A surface made largely of charged and polar groups is hard to bind, because every group that gives up its water needs a suitable partner in return. This site on a bacterial BFD-like [2Fe-2S]-binding domain-containing protein posed that problem: its helices and loops carried many carboxylates, alongside a short strand and scattered cysteines and nonpolar side chains. The binder was an antibody Fv, followed here through a ranked series of variants.

Target sequence: MIDLDTEICVCNSLTLKDIAECIKENNFTTLEELLENDICPMGDKCESCRDEGYHNDGLNLPMVLAMVKRKQI

Starting design: VH: QVQLVQSGAEVKKPGASVKVSCKASGYNTSYLLINWVRQATGQGLEWMGWIRLRNGRIGYAQKFQGRVTMTRNTSISTAYMELSSLRSEDTAVYYCARLPTFGSARSKAYWGQGTTVTVSS VL: QSVLTQPPSVSAAPGQKVTISCSGSSSILEKNPVSWYQQLPGTAPKLLIYDDNKRASGIPDRFSGSKSGTSATLGITGLQTGDEADYYCGTLDISGIPRWVFGGGTKLTVL

Modelled complex:
Amino acid sequence: MIDLDTEICVCNSLTLKDIAECIKENNFTTLEELLENDICPMGDKCESCRDEGYHNDGLNLPMVLAMVKRKQI
Amino acid sequence: QVQLVQSGAEVKKPGASVKVSCKASGYNTSYLLINWVRQATGQGLEWMGWIRLRNGRIGYAQKFQGRVTMTRNTSISTAYMELSSLRSEDTAVYYCARLPTFGSARSKAYWGQGTTVTVSS
Amino acid sequence: QSVLTQPPSVSAAPGQKVTISCSGSSSILEKNPVSWYQQLPGTAPKLLIYDDNKRASGIPDRFSGSKSGTSATLGITGLQTGDEADYYCGTLDISGIPRWVFGGGTKLTVL
Repeated sequence: MIDLDTEICVCNSLTLKDIAECIKENNFTTLEELLENDICPMGDKCESCRDEGYHNDGLNLPMVLAMVKRKQI
Repeated sequence: QVQLVQSGAEVKKPGASVKVSCKASGYNTSYLLINWVRQATGQGLEWMGWIRLRNGRIGYAQKFQGRVTMTRNTSISTAYMELSSLRSEDTAVYYCARLPTFGSARSKAYWGQGTTVTVSS
Repeated sequence: QSVLTQPPSVSAAPGQKVTISCSGSSSILEKNPVSWYQQLPGTAPKLLIYDDNKRASGIPDRFSGSKSGTSATLGITGLQTGDEADYYCGTLDISGIPRWVFGGGTKLTVL
């Protein structure tokens, strides 16, 4: 159902898989941690990666964090 | 904090191919997006494409589509750029670079030392 | 040939001020952050300015950047002979697949 190759951060060209792995490997639990990290940098002013889920059926960073937390990915 | 070190100079004949390497060293290099940029003598910077070290995803400049191939070896944090069907106009210095993007990467730029490729008949 | 247009050369005396322009369409310059690079002879480019007007680490205050509409400007005050270099503007265009675009470059001569 969910395509792990779906691009979540268009500006920095990061896929769902890239971000989920980064979250797991670094134990990120909050959006602030994810946005501020230097390991897998996230877009900070790109609406598609923070709020709207542009090009990805509405997936955004808070939803990816929740999915990892719930072990759905 | 991150260094990009490139392979040495190359001399090629027209019609041949060249493959330039770019090794990333430093902390947490697997997520780097490595750009390739070339510069002919006395000319400006020409962007060729990017590769994500972690997963090998690529984005090529239209001008080089069909002639450029970008690959990587994640175990040694190395990106490669191969340019085929070389012509004298391909004589240039080839750089790999991390260039500013968004978020914490807005201020990040690292350039390799450059690799001179000379195409002579 | 470049989407971003820069004057080919500028010059000024030591201690003076110079500006270098970078012009492009509103769809490129207005929407995307501009960065500036210094390339000293025989070396790789170095980041001076990012996000339109922010100085990279270690870059002195005499370098400044600004952007208005279709134009970006690099300002250099207190010119030194060591500032002789080529200067490039660049931006990341994300309207499709992310791609970098550079200006044609400006040669600064300090006389």

All structures and effects on binding came from computational prediction, and none was measured. Binder residues carry the prefix H: or L: for the heavy or light chain, and target residues have no prefix. Numbering is sequential along each chain and follows no antibody scheme.

## Trial 1: H:R57S + H:F102S + L:I94Y

For the H:R57S + H:F102S + L:I94Y variant, predicted binding deteriorated relative to the start. H:R57 in CDR-H2 had formed a salt bridge with E7, hydrogen bonded to S13 and rested against T15. H:F102 in CDR-H3 and L:I94 in CDR-L3 had both covered C11. The variant could not be placed reliably on the target. Lost charge pairing and altered nonpolar packing were both plausible causes, but their effects could not be separated.

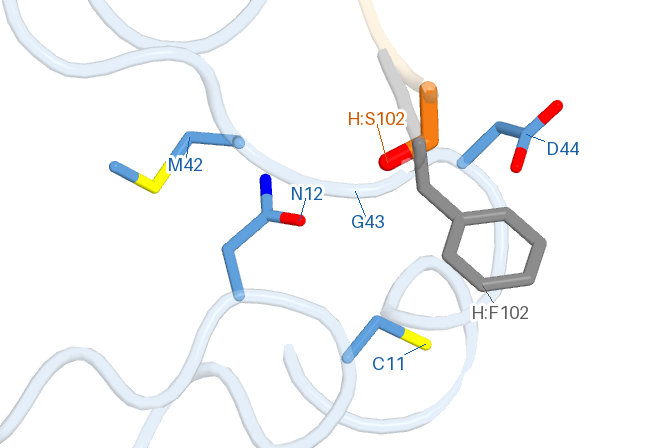
H:F102S near C11, N12 and D44, with the old side chain in gray, the new one in orange and target residues in blue. In every panel, a dashed line is a polar contact in that particular model; some don't hold up in repeat predictions, and the text doesn't count them.

## Trial 2: H:A105R

All told, the H:A105R variant was predicted to bind more strongly than the start. The CDR-H3 alanine had touched only P41. Arginine formed salt bridges with E32 and E36 on a target helix and with D44 in a loop, while lying against L35. A long, positively charged side chain probably suited this cluster of carboxylates, which a methyl group could not engage.

The binder also shifted, gaining salt bridges from H:R57 to D18 and from H:R98 to D38, while H:Y31 let go of D18. This variant became the best design so far.

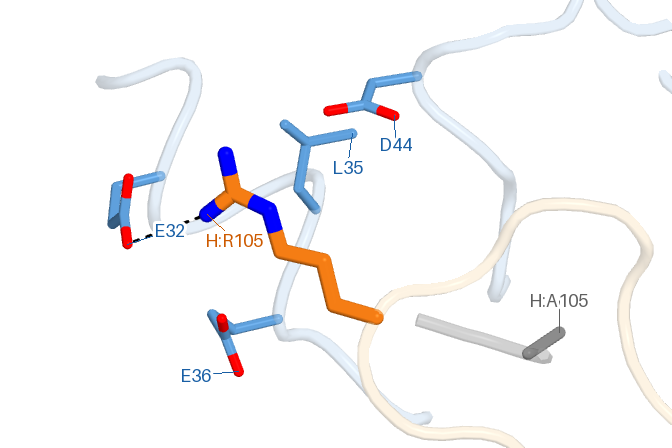
H:A105R with E32, L35, E36 and D44, the old binder superimposed on the new pose.

## Trial 3: H:N28L + H:W50Q

H:N28L + H:W50Q left the Fv, by prediction, about as good a binder as the best design so far. In CDR-H1, leucine rested on I39 as asparagine had. In CDR-H2, glutamine replaced the tryptophan's packing against S13 with a hydrogen bond to it. Each position kept its partner, which may explain the even result. Neither substitution was kept.

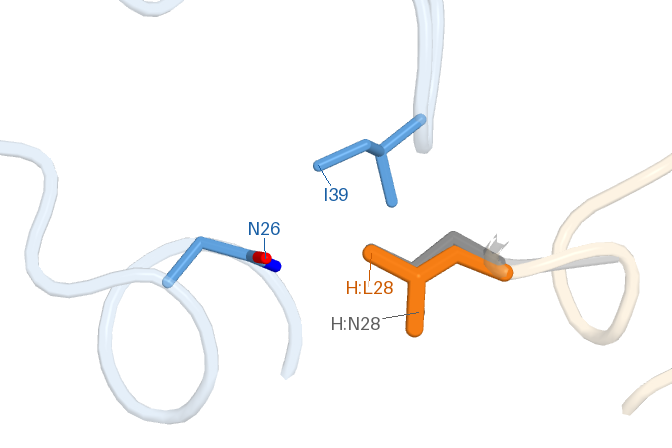
H:N28L beside target residues N26 and I39.

## Trial 4: H:R54K + H:N55Q + L:I94V

When H:R54K + H:N55Q + L:I94V was modeled, the complex was destabilized. H:R54 in CDR-H2 had paired with both E21 and E25 on a target helix, whereas lysine reached only E21. Its neighbor H:Q55 preserved the hydrogen bond to D18. The smaller L:V94 still touched C11 but lost the isoleucine's contacts with C49 and R50. Conservative substitutions can evidently trim an interface, although none could be blamed individually here. The set was dropped.

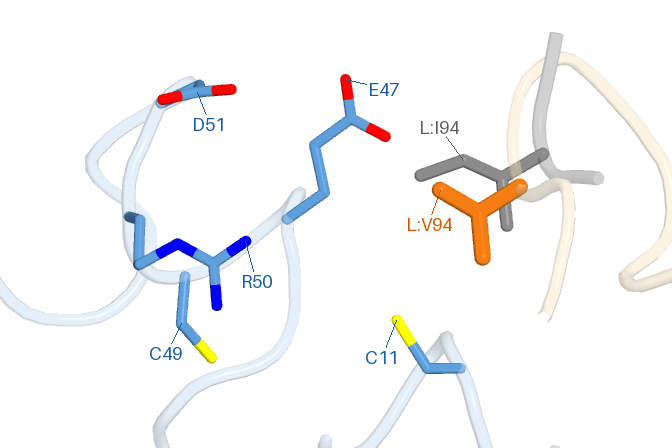
L:I94V with C11, C49, R50 and nearby target residues.

## Trial 5: H:W50Q + H:R57S + H:R105I

For the H:W50Q + H:R57S + H:R105I variant, computed binding deteriorated sharply. H:W50 had lain against S13, H:R57 had paired with E7 and D18, and H:R105 had engaged E32, E36 and D44. No dependable bound arrangement emerged for the variant. Removing positive charge from separate acidic patches was the likeliest explanation, though the share of each substitution was unknown.

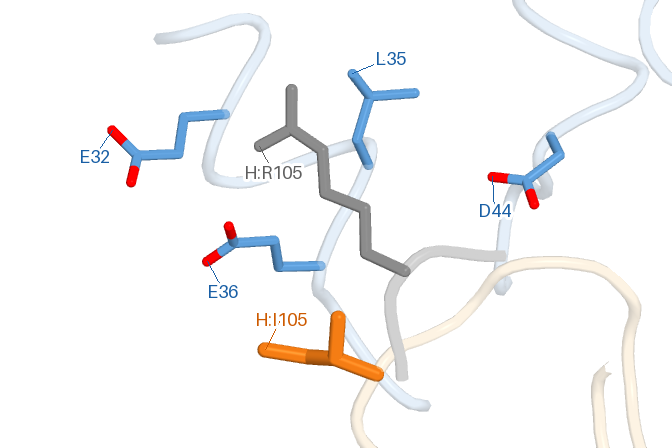
H:R105I shown with E32, L35, E36 and D44.

## Trial 6: H:S104E

Overall, the H:S104E variant was expected to bind far more weakly. The CDR-H3 serine had only grazed M42 and G43, and the variant's position on the target was too uncertain to read, so the contacts did not explain so large a loss. One possibility was that, in this version of the loop, an added negative charge was poorly compensated near an acidic surface.

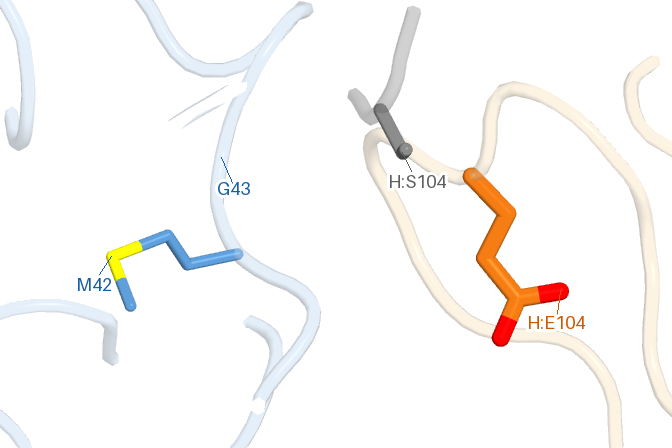
H:S104E next to target residues M42 and G43.

## Trial 7: H:R57T

H:R57T left the Fv a much weaker binder in the prediction. Arginine had bridged to E7 and D18 and hydrogen bonded to the backbone of S13. With threonine, no trustworthy complex was obtained. Threonine can form hydrogen bonds, but it is short and neutral, so it probably could not stand in for those charged interactions.

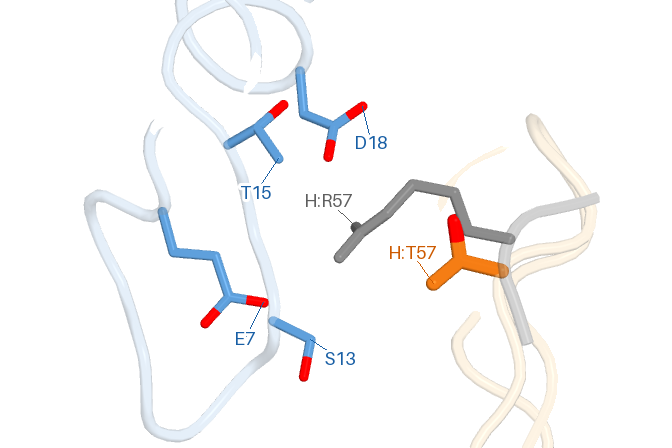
H:R57T with E7, S13, T15 and D18.

## Trial 8: H:R57Y

When H:R57Y was modeled, the complex was greatly destabilized. Tyrosine offered more reach than threonine and a hydroxyl at its tip, yet the binder again found no well-defined placement. Size and hydrogen bonding apparently did not replace a flexible cation between E7 and D18.

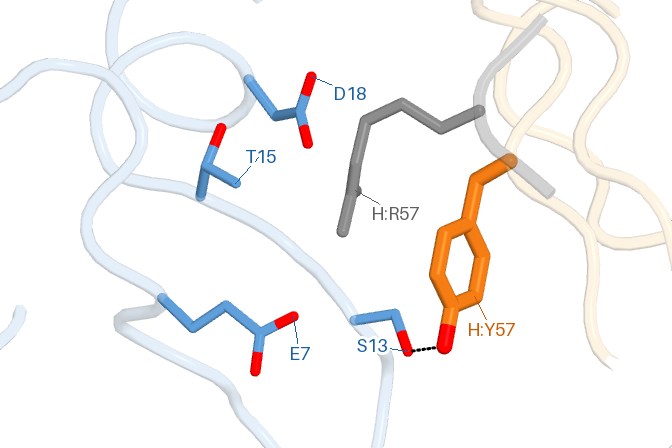
H:R57Y among target residues E7, S13, T15 and D18.

## Trial 9: H:R57L

For the H:R57L variant, predicted binding deteriorated, though less than with threonine or tyrosine. Leucine merely brushed S13, and the arginine's salt bridges and backbone hydrogen bond disappeared. Elsewhere, H:N55 lost its hydrogen bond to D18, and the H:F102 backbone lost its bond to N12. Missing charge was a plausible cause common to all these replacements, but the contacts did not show why leucine cost less. H:R57 stayed.

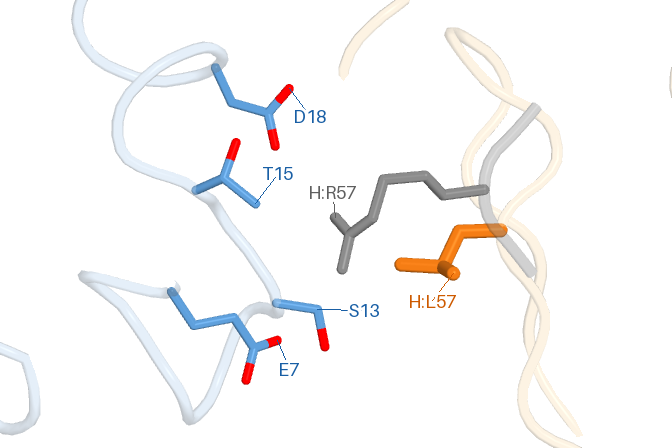
H:R57L shown against E7, S13, T15 and D18.

## Trial 10: H:R52Q + H:F102W

All told, the H:R52Q + H:F102W variant was predicted to bind far more strongly. H:R52 in CDR-H2 had hydrogen bonded to the backbones of N12 and S13 and touched L14. Glutamine kept the N12 bond and settled against S13 and L14 on the strand. H:W102 stayed on C11, without the phenylalanine's C49 contact or backbone bond to N12.

H:Y31 gained contacts with L14 and the D18 backbone, while the salt bridges from H:R57 to D18 and from H:R98 to D38 were lost. A closer fit along the strand may have helped, but these mixed changes did not explain the size of the gain, and neither substitution was tested alone. Both joined H:A105R in the best design so far.

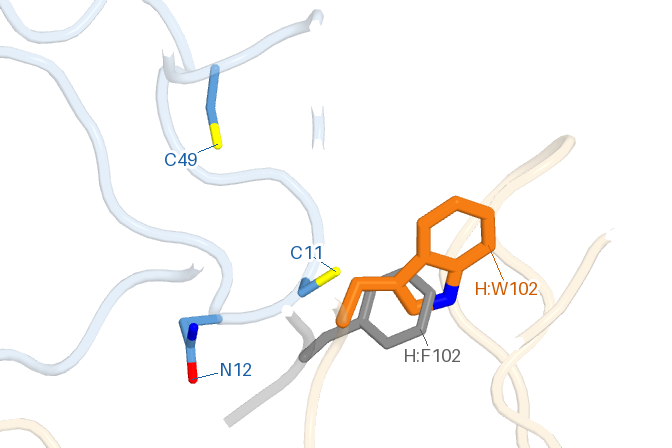
H:F102W with target residues C11, N12 and C49.

## Trial 11: H:W50Q

H:W50Q left the Fv with about the same predicted affinity. Tryptophan had leaned on S13, whereas glutamine now made no persistent contact with the target. Together with trial 3, this suggested that the large ring contributed little, despite sitting at the interface. The substitution was not carried forward.

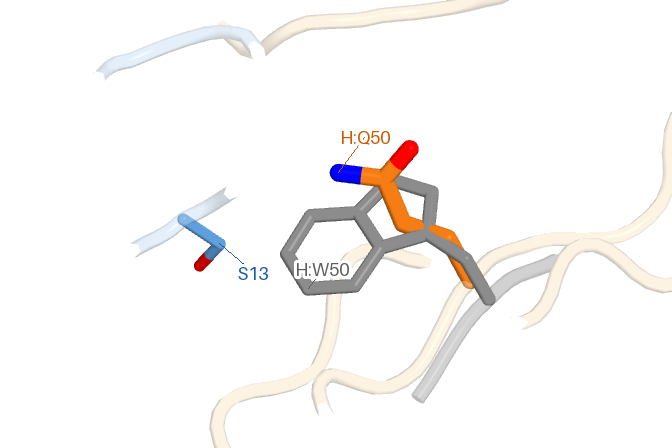
H:W50Q beside target residue S13.

## Trial 12: H:N28K

When H:N28K was modeled, the stability of the complex was essentially unaffected. Asparagine had touched D38 and I39, while lysine kept I39 and hydrogen bonded to N26. The new charge formed no salt bridge, which may be why it brought no benefit even on an acidic target. H:N28 was retained.

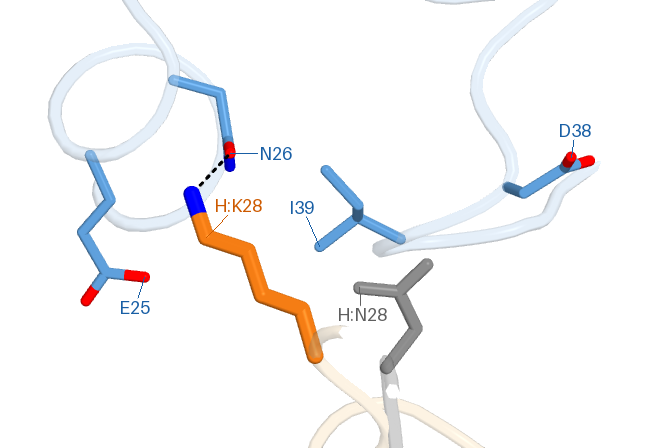
H:N28K with E25, N26, D38 and I39.

## Trial 13: H:R106N

For the H:R106N variant, computed binding persisted largely unchanged. This CDR-H3 arginine had formed a salt bridge with E36 and a hydrogen bond to its backbone. Asparagine bonded to the backbones of E36 and N37. Those bonds perhaps made up for the lost charge, particularly as H:R105 already paired with E36. The substitution was not adopted.

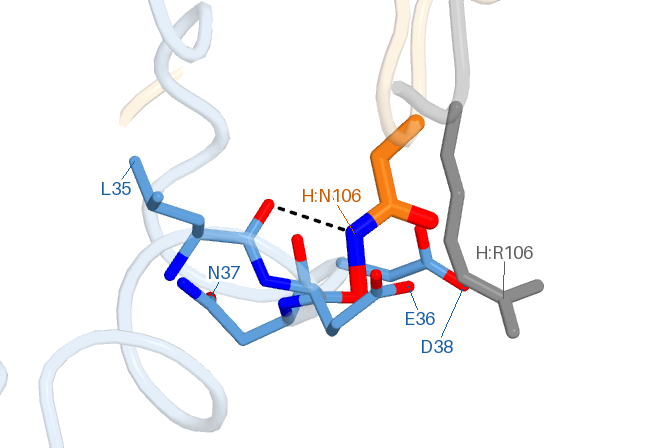
H:R106N alongside L35, E36, N37 and D38.

## Trial 14: H:N55E

On balance, the H:N55E variant was expected to bind more weakly. Asparagine had hydrogen bonded to D18 and the S13 backbone. Glutamate instead put a negative charge close to D18 and E21, and CDR-H1 lost contacts with C22, D38 and I39. Exchanging a hydrogen bond donor for a carboxylate probably turned attraction into repulsion, and H:N55 stayed.

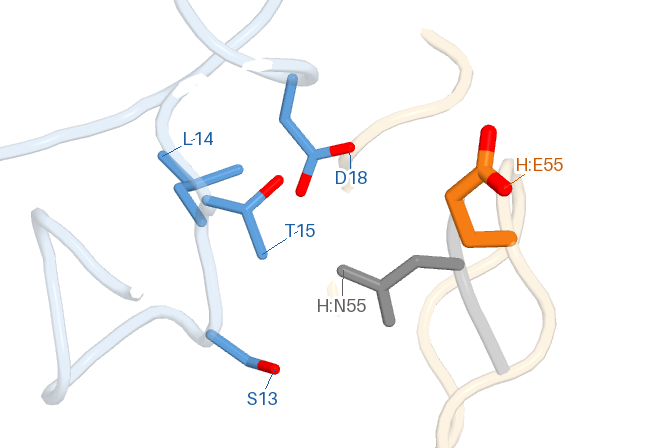
H:N55E near S13, L14, T15 and D18.

## Trial 15: H:R105Y

H:R105Y left the Fv a weaker binder as modeled. The salt bridges to E32, E36 and D44 vanished, and tyrosine lay against D38 and P41, hydrogen bonding to the D38 backbone. H:R106 picked up D44, but apparently this did not suffice. Like trial 2, the result pointed to the value of a cation at this acidic cluster, and H:R105 remained.

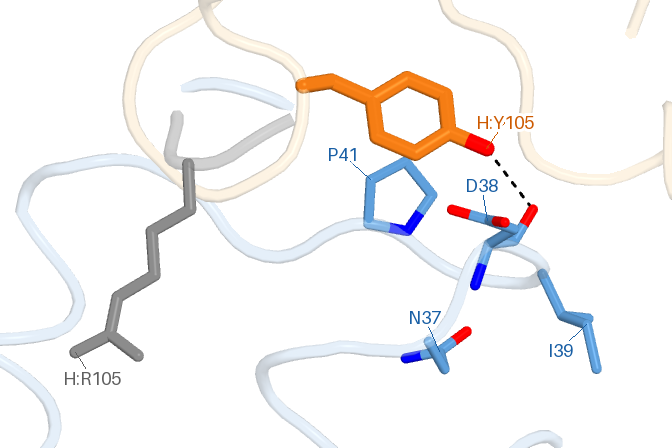
H:R105Y with N37, D38, I39 and P41, the old binder superimposed on the new pose.

## Trial 16: H:L33K + H:S104E + H:K108R

When H:L33K + H:S104E + H:K108R was modeled, the complex was stabilized. H:L33 in CDR-H1 had simply touched N12. Lysine kept that contact and added hydrogen bonds to S13 and the C11 backbone. In CDR-H3, H:R108 preserved the lysine's salt bridge with D38, rested on P41 and bonded to the backbones of L35, N37 and M42, as suits a broad guanidinium group rich in hydrogen bond donors.

H:E104 made only glancing contacts with N12, P41, M42 and G43. It had been very damaging alone in trial 6, so its effect probably depended on context, whether its companions here or the substitutions from trial 10. Nothing showed that it helped, and no single substitution could take the credit. All three were kept.

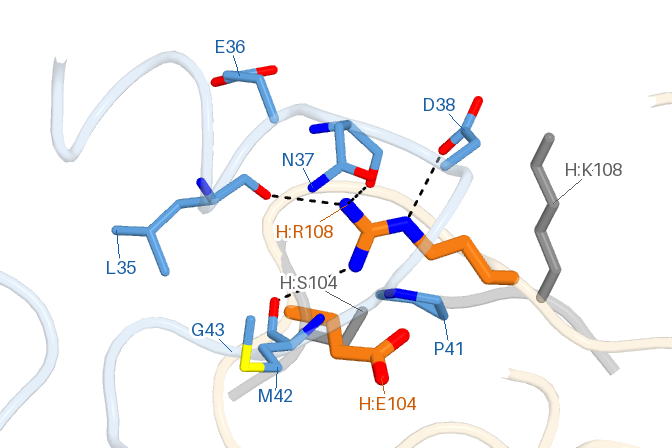
H:K108R + H:S104E with target residues including L35, N37, D38, P41 and M42.

## The resulting design and what the target favored

The best design overall came from trial 16 and carried H:L33K + H:R52Q + H:F102W + H:S104E + H:A105R + H:K108R. Its interface was modeled with confidence, and its predicted binding was far better than that of the start.

Final design: VH: QVQLVQSGAEVKKPGASVKVSCKASGYNTSYLKINWVRQATGQGLEWMGWIQLRNGRIGYAQKFQGRVTMTRNTSISTAYMELSSLRSEDTAVYYCARLPTWGERRSRAYWGQGTTVTVSS VL: QSVLTQPPSVSAAPGQKVTISCSGSSSILEKNPVSWYQQLPGTAPKLLIYDDNKRASGIPDRFSGSKSGTSATLGITGLQTGDEADYYCGTLDISGIPRWVFGGGTKLTVL

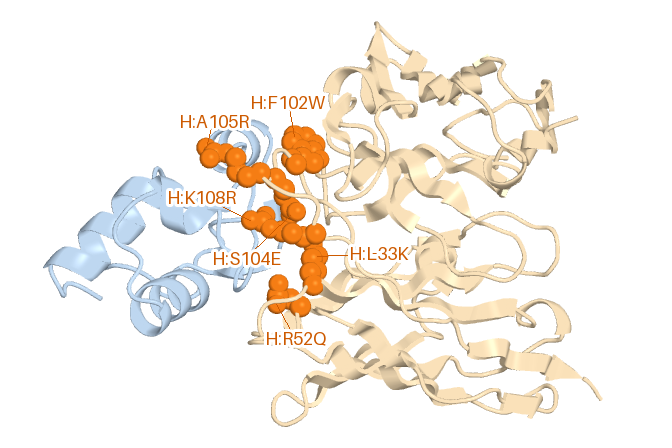
The whole final complex, with the target in pale blue, the binder in pale orange and side chains that differ from the start as orange spheres.

The predictions most clearly favored long cations that reached specific carboxylates: H:R105 at E32, E36 and D44, and H:R57 at E7. They also preferred a neutral amide to an acid at H:N55, facing D18.

Other preferences rested on combined substitutions and were less certain. These included H:R54 spanning E21 and E25, H:R108 engaging D38 and nearby backbone, and the hydrogen bond donors H:K33 and H:Q52 along C11 to L14. Around the target's V10 and C11, the favored design placed bulky, largely nonpolar side chains such as H:W102 and L:I94. H:Y31 made extensive contacts but was never varied, while H:N28, H:W50 and H:R106 tolerated the replacements tried.

The predictions argued against neutral residues in place of H:R57 or H:R105, against a carboxylate beside D18 and E21, and against assuming that H:S104E would be tolerated in another background. Extra positive charge was not enough in itself, and appeared to pay only where the side chain reached an acid or backbone oxygens.